# Editing a minibinder against a bacterial ABM domain-containing protein

The target is a bacterial ABM domain-containing protein: MPDCCVAGCSCDEFIAANADIDAWLKRQPGFIARRIAGWDDGAIVDMLIWDSAGNARAAMGRLMEELADSPVHDMIDQHTVSWSVAPVRHRIER

The starting minibinder is: MSLRERLEALVRRLRAGGTVTEVWQAAGSVKRLEKELPEHREELREAWRRLMAIFLRALVEFLGRYEREGSPVVAISIKFRPAN

Predicted complex (target, then binder):
């Protein structure tokens, strides 16, 4: 009985489904960070941060094969999807 | 129109002018069909790969705008609601 209809539960399922992709990302040249944020209304943003557009392009190209057998595509309501790309203008790390 | 013909038309249309989001959405639909139509798995996987290559080209054009501004670090994001 899949009973995770409490606000935020689908984000946790998405995060769990990404465990193999997270491991793969850590191995990619130029990967800096992944941030997955979830709102009370159920919206999710998944952000990947790369040290350069070149490394990002190369890694996204290789990601095609990692996504071929991944369940994450089925977890996304495709009618709601919006992709964005932005330069990082400011970073602070601990 | 056969599945092959529909897939070829889809790929051709999106190659000609699909946005990053449109191509991603089409790839997701094809991947869902792959699970629903196992007798067509290889054909659907091939279409998915072609759509993901188009997605990459669209993403590269999008990234190129920011490379010209000299920013070395980029964020790539997808925002969505979970499927029911």
């Amino acid at each position: 009985m899949p009973d995770c209809c409490v606000a935020g539960c689908s984000c946790d399922e998405f995060i769990a489904a990404n465990a193999d992709i997270d491991a793969w990302l850590k191995r990619q040249p130029g990967f800096i960070a992944r941030r997955i944020a979830g709102w009370d209304d159920g919206a999710i943003v998944d952000m990947l941060i790369w040290d350069s557009a070149g490394n990002a392009r190369a890694a996204m190209g290789r990601l095609m094969e990692e996504l071929a057998d991944s369940p994450v595509h089925d977890m996304i309501d495709q009618h709601t999807v919006s992709w964005s790309v932005a330069p990082v203008r400011h970073r602070i790390e601990r | 129109m056969s599945l092959r013909e529909r897939l070829e038309a889809l790929v051709r249309r999106l190659r000609a002018g699909g946005t990053v989001t449109e191509v991603w959405q089409a790839a997701g639909s094809v991947k869902r069909l792959e699970k629903e139509l196992p007798e067509h798995r290889e054909e659907l996987r091939e279409a998915w790969r072609r759509l993901m290559a188009i997605f990459l080209r669209a993403l590269v054009e999008f990234l190129g705008r920011y490379e010209r501004e000299g920013s070395p670090v980029v964020a790539i994001s997808i925002k969505f609601r979970p499927a029911n």

All structures and binding outcomes here are computer predictions, not measurements.

## V60I and A75V

The first mutant combines V60I in helix 3 with A75V in the binder's strand, and predicted binding is essentially unchanged. Binder Ile60 rests against target Arg57 as valine does. Binder Val75 keeps alanine's contact with target Met47 and its backbone hydrogen bond to target Ala86. The added carbons reach no new partners, and the starting design stays.

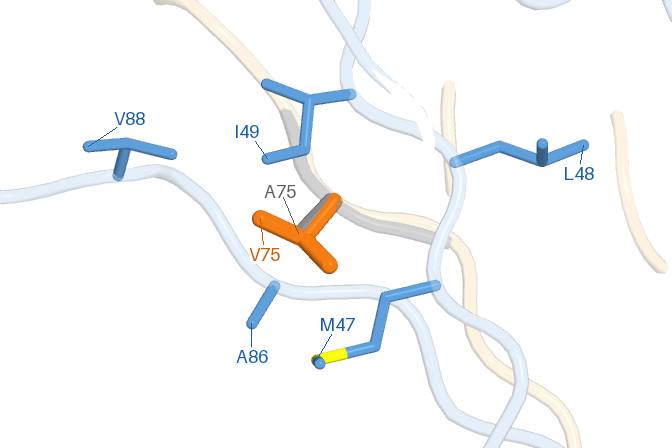
A75V, with the old side chain in gray, the new one in orange, and target residues including Met47 and Ala86 in blue. In every panel, a dashed line is a polar contact in that particular model; a bond that most other predictions lack is treated as absent in the text.

## S77A

With S77A in the strand, predicted affinity holds about level. Binder Ala77, like serine, touches target Met47 and pairs with the backbone of target Ser84. Main-chain hydrogen bonds need no side-chain hydroxyl, which probably explains the tolerance. The edit is not kept.

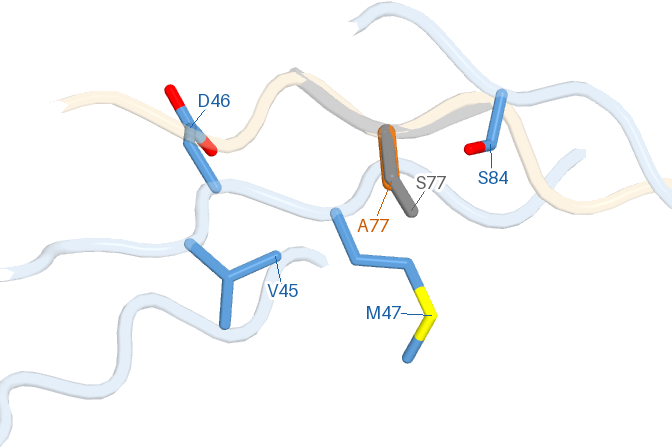
S77A beside target Val45, Asp46, Met47 and Ser84.

## L59A and L63V

Making L59A and L63V together in helix 3 reduces predicted binding. Binder Ala59 loses leucine's hold on target Met60, while binder Val63 still reaches target Ala53 and Val85 but no longer Ala56 or Arg57. The shorter side chains seem to leave this face underpacked, though neither edit can be blamed alone. Both are dropped.

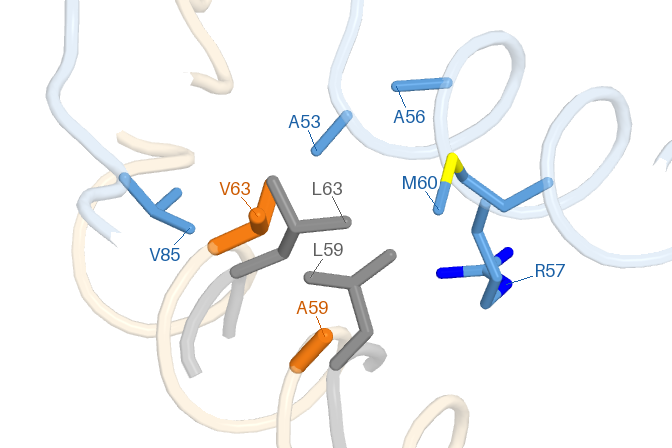
L63V and L59A with target Ala53, Ala56, Arg57, Met60 and Val85.

## F80E

The strand edit F80E makes predicted affinity fall. Binder Phe80 sits among target Phe14, Ile44, Ile76 and Val81 and pairs with the backbone of that Ile44. Glutamate gives all this up for a backbone hydrogen bond to target Thr80, and the binder shifts on the target. A carboxylate is costly to bury and probably cannot replace a ring in this hydrophobic pocket. Phenylalanine stays.

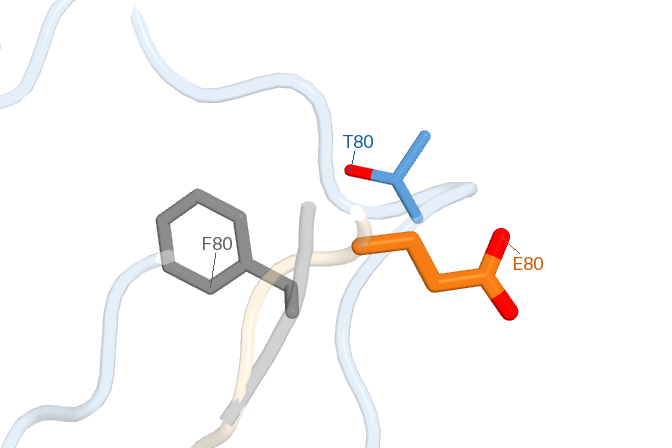
F80E near target Thr80, with the old binder laid onto the new pose.

## V74Q

For V74Q, at the start of the strand, predicted binding is reduced. Binder Gln74 preserves the backbone bond to target Trp50 and the contact with target Ala53, and also reaches target Pro87. Farther away, binder Thr21 and Trp24 lose contacts. A longer, polar side chain may fit poorly here and unsettle the binder's seating. The edit is discarded.

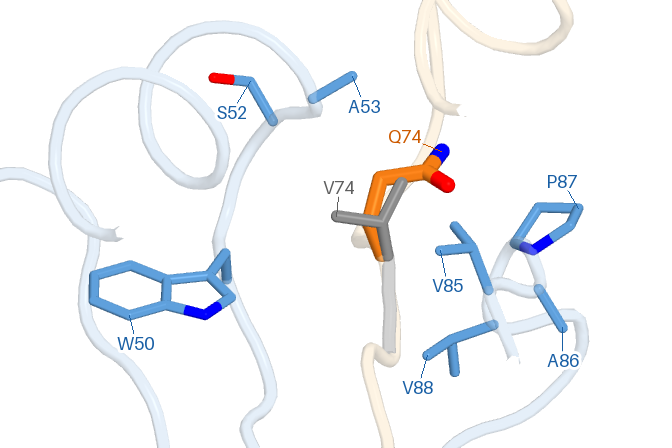
V74Q among target residues including Trp50, Ala53 and Pro87.

## W48F and S77G

This mutant pairs W48F in helix 3 with S77G in the strand, and predicted affinity falls. Binder Trp48 touches target Leu67 and Ala68, whereas the smaller phenylalanine reaches only the alanine. Binder Gly77 keeps the backbone bond to target Ser84 but loses target Met47. Either thinner packing or a more flexible strand could be responsible, and this mutant cannot separate them. Neither edit is kept.

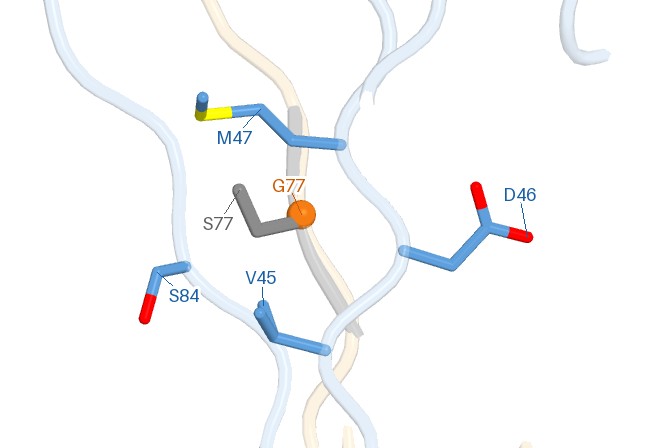
S77G with target Val45, Asp46, Met47 and Ser84.

## V20A

V20A in helix 2 leaves predicted binding about the same. Binder Val20 leans against target Trp83, while alanine makes no lasting contact with the target. That contact appears dispensable, perhaps because binder Trp24, Phe55, Ile76 and Ile78 also surround the same tryptophan. The starting sequence remains the best design so far.

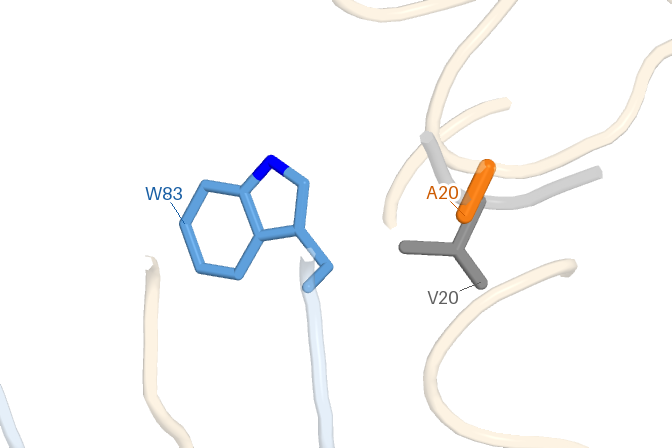
V20A next to target Trp83.

## V60D

Predicted affinity hardly moves with V60D in helix 3. Binder Asp60 keeps valine's contact with target Arg57 and adds a salt bridge to it. The charges are complementary, but their attraction may only repay the cost of drawing them away from water. The edit is not adopted.

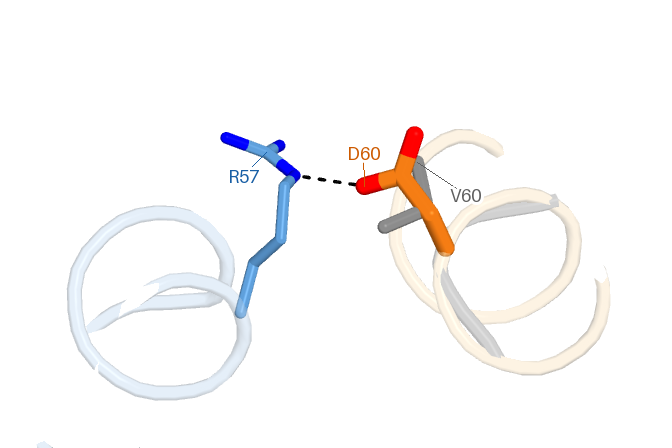
V60D next to target Arg57.

## L63F

With L63F in helix 3, predicted affinity rises. Binder Phe63 retains leucine's contacts with target Ala56, Arg57 and Val85 and exchanges target Ala53 for Met60. Nearby, binder Phe62 now meets target Trp83, although a few contacts are lost elsewhere. The ring plausibly fills the space between the target's helix and strand more fully, in keeping with the decline when valine was tried here alongside L59A. This mutant becomes the best design so far.

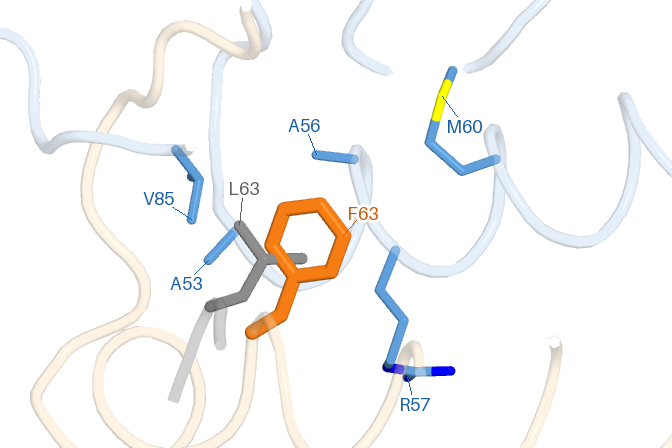
L63F among target Ala53, Ala56, Arg57, Met60 and Val85.

## L56R

Adding L56R, also in helix 3, improves predicted binding. Binder Leu56 simply lies against target Gly61. Arginine donates a hydrogen bond to that glycine's backbone and forms a salt bridge with target Glu65. A long, positive side chain appears to suit a spot offering both a carbonyl and a carboxylate, neither of which leucine can use. L56R is carried forward with L63F.

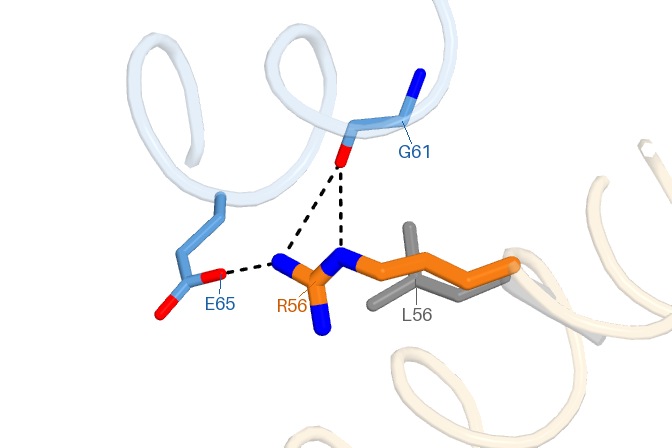
L56R with target Gly61 and Glu65.

## I76V

The strand edit I76V has little effect on predicted affinity. Binder Val76 loses isoleucine's contacts with target Trp50 and Met60, but still touches target Trp83 and pairs with the backbone of target Leu48. A smaller β-branched hydrophobic residue seems sufficient, though it offers no advantage. Isoleucine stays.

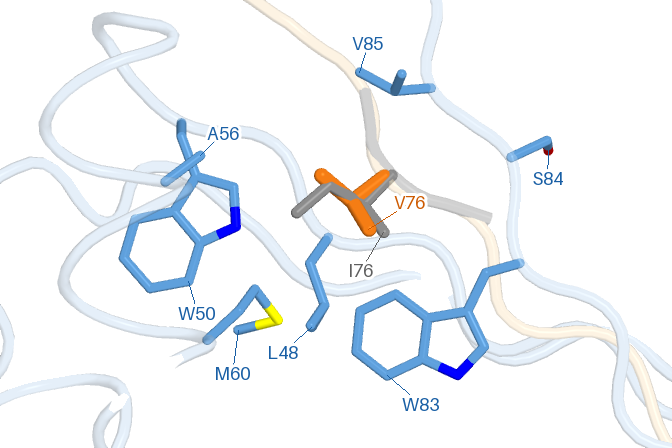
I76V with target residues including Leu48, Trp50, Met60 and Trp83.

## I78Q

Predicted binding is reduced by I78Q, farther along the strand. Binder Gln78 keeps the backbone bond to target Asp46 and the contact with target Trp83, and adds target Val81, while binder Phe55 loses touch with that tryptophan. The likely cost is chemical: an amide enters nonpolar surroundings without gaining a hydrogen-bond partner. The edit is dropped.

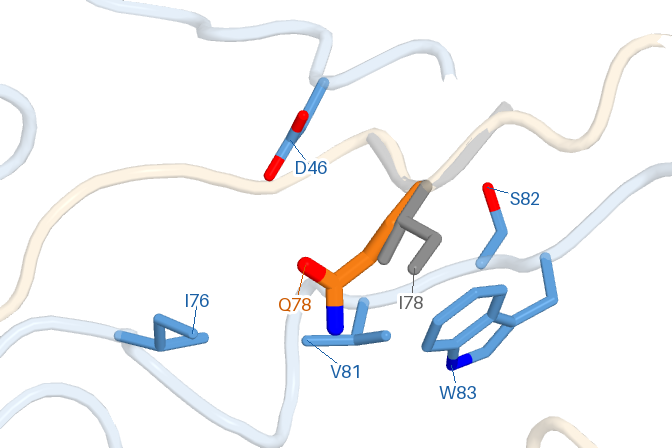
I78Q with target residues including Asp46, Val81 and Trp83.

## V74Y

When V74Y is made in the strand, predicted affinity falls sharply. Binder Tyr74 still pairs with the backbone of target Trp50 and touches target Ala53, but trades target Val85 for Ser52 and Pro87. In the adjoining loop, binder Ser71 loses its hydrogen bonds to target Ala53 and Gly54, and binder Pro72 loses its backbone bond to that alanine. The ring probably pushes the loop away. Together with V74Q, this suggests a site with little room beyond valine, which is retained.

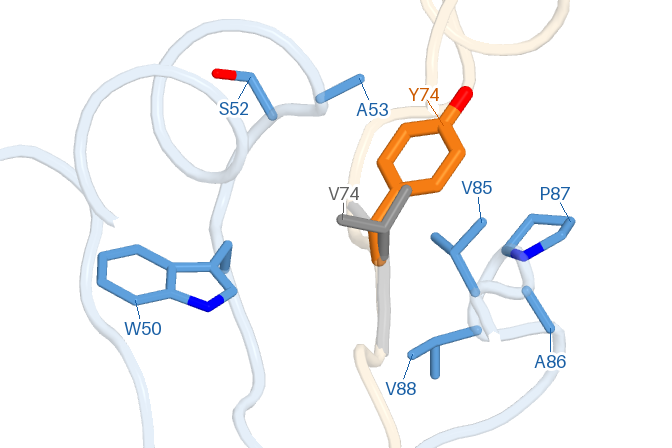
V74Y among target residues including Trp50, Ser52, Ala53 and Pro87.

## G28F and P82L

Combining G28F in helix 2 with P82L in the loop after the strand improves predicted binding. Binder Gly28 only grazes target Gln78, whereas phenylalanine lies against target Met64, Ala68, His73 and Gln78. Binder Leu82 keeps proline's contacts with target Ser10 and Ile44 and adds target Cys9 and Phe14. It also forms a backbone hydrogen bond with target Gly42, possibly using the amide hydrogen that proline lacks.

Both edits seem to fill unused space, but their shares of the gain cannot be separated. They join L56R and L63F in the best design so far.

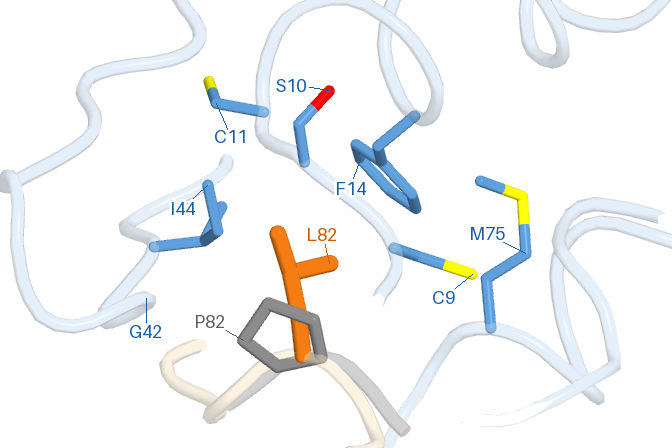
P82L with target residues including Cys9, Ser10, Phe14, Gly42 and Ile44.

## K31N and A83L

K31N in helix 2 and A83L in the terminal loop together leave predicted binding about level. Binder Asn31 gives up lysine's salt bridge with target Asp69. Binder Leu83 keeps target Met75 and adds target Ile76 and Asp77, but loses a backbone bond to target Cys9. The changes may cancel, or each may matter little. Neither edit is kept.

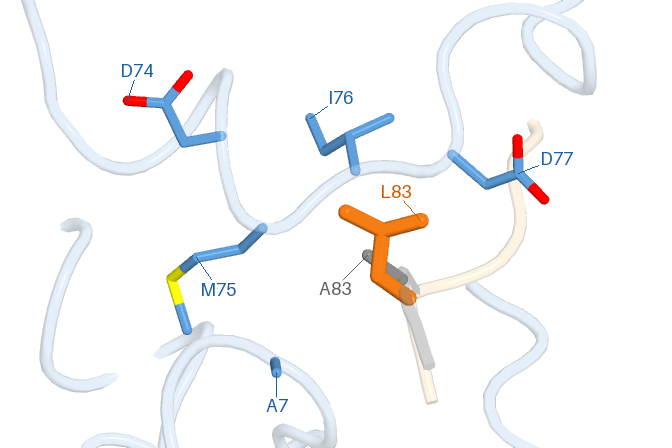
A83L near target residues including Met75, Ile76 and Asp77.

## V60A

After V60A in helix 3, predicted affinity is much the same. In the best design so far, binder Val60 only brushes target Arg57, and alanine does likewise. With isoleucine and aspartate also neutral earlier, this position appears to contribute little. Valine stays.

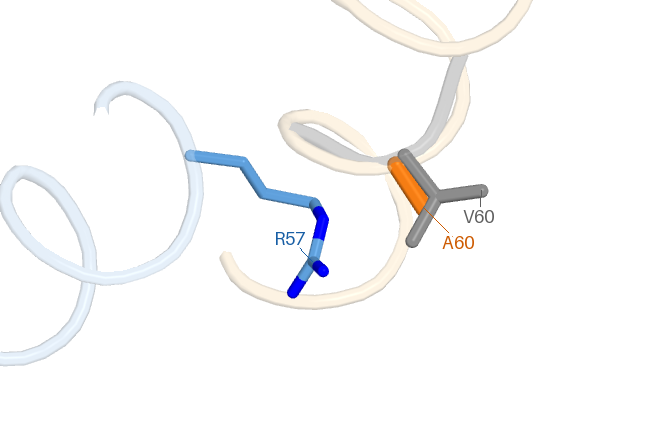
V60A beside target Arg57.

## F80Y

The strand edit F80Y leaves predicted binding essentially unchanged. Binder Tyr80 occupies the same pocket of target Phe14, Ile44, Ile76 and Val81, and adds a hydrogen bond to target Asp46. That bond may just offset the cost of removing water from the hydroxyl. Set beside F80E, the result suggests that the ring is what matters. Phenylalanine is retained.

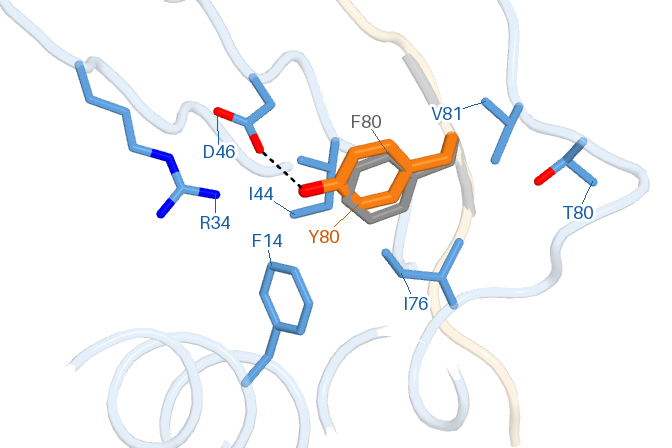
F80Y among target residues including Phe14, Ile44, Asp46, Ile76 and Val81.

## S77G

On its own, S77G produces no clear change in predicted affinity. Binder Gly77 maintains the backbone pairing with target Ser84 and gains a further hydrogen bond to that residue. As with S77A, the side chain seems unnecessary. This points to W48F as the likelier cause of the earlier paired decline, although the surrounding design has since changed and W48F is never tested alone. The edit is not adopted.

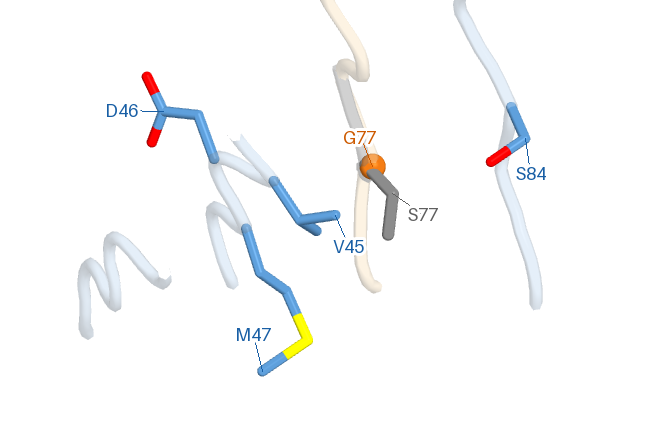
S77G alongside target Val45, Asp46, Met47 and Ser84.

## The design with G28F, L56R, L63F and P82L

The best design overall carries G28F, L56R, L63F and P82L. Its predicted binding is greatly improved over the start, and its interface is modelled with confidence.

Its sequence is: MSLRERLEALVRRLRAGGTVTEVWQAAFSVKRLEKELPEHREELREAWRRLMAIFRRALVEFFGRYEREGSPVVAISIKFRLAN

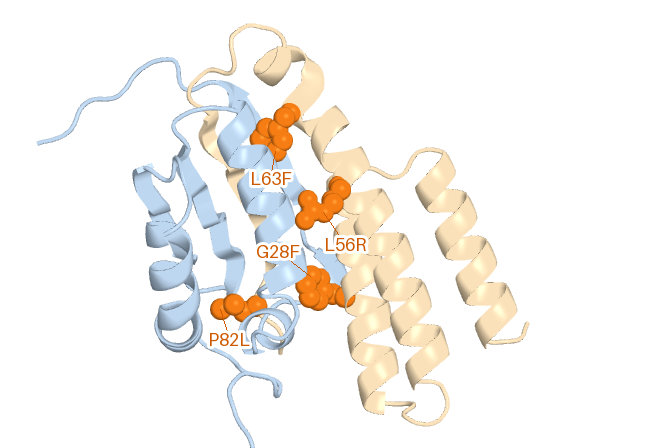
The whole final complex, with the target in pale blue, the binder in pale orange and the side chains that differ from the start as orange spheres.

## What this target wants from a binder

The predictions favor a binder strand, residues 74 to 81, whose backbone pairs with target Ile44 to Trp50 on one side and target Ser82 to Ala86 on the other. Alternate side chains along it supply hydrophobic packing. The binder does best with a compact valine at 74, isoleucine or valine at 76, a nonpolar residue such as isoleucine at 78, and phenylalanine or tyrosine at 80.

The binder's helices cover the neighboring surface around target Met60, Met64 and Trp83. Here the predictions favor phenylalanine at binder position 63 and arginine at 56, within reach of target Glu65. Binder Phe28 and the loop residue Leu82 are favored as a pair. Binder Trp48 and Leu59 are sensible to keep, though the evidence comes only from double mutants, and binder Trp24 makes broad contacts but is untested.

The changes to avoid are longer or bulkier side chains at binder position 74, a polar amide at 78, a negative charge at 80, and shortening 59 and 63 together. Binder positions 20, 60 and 77 tolerate the single edits tried. An extra salt bridge at 60 or hydrogen bond at 80 does not by itself raise predicted affinity.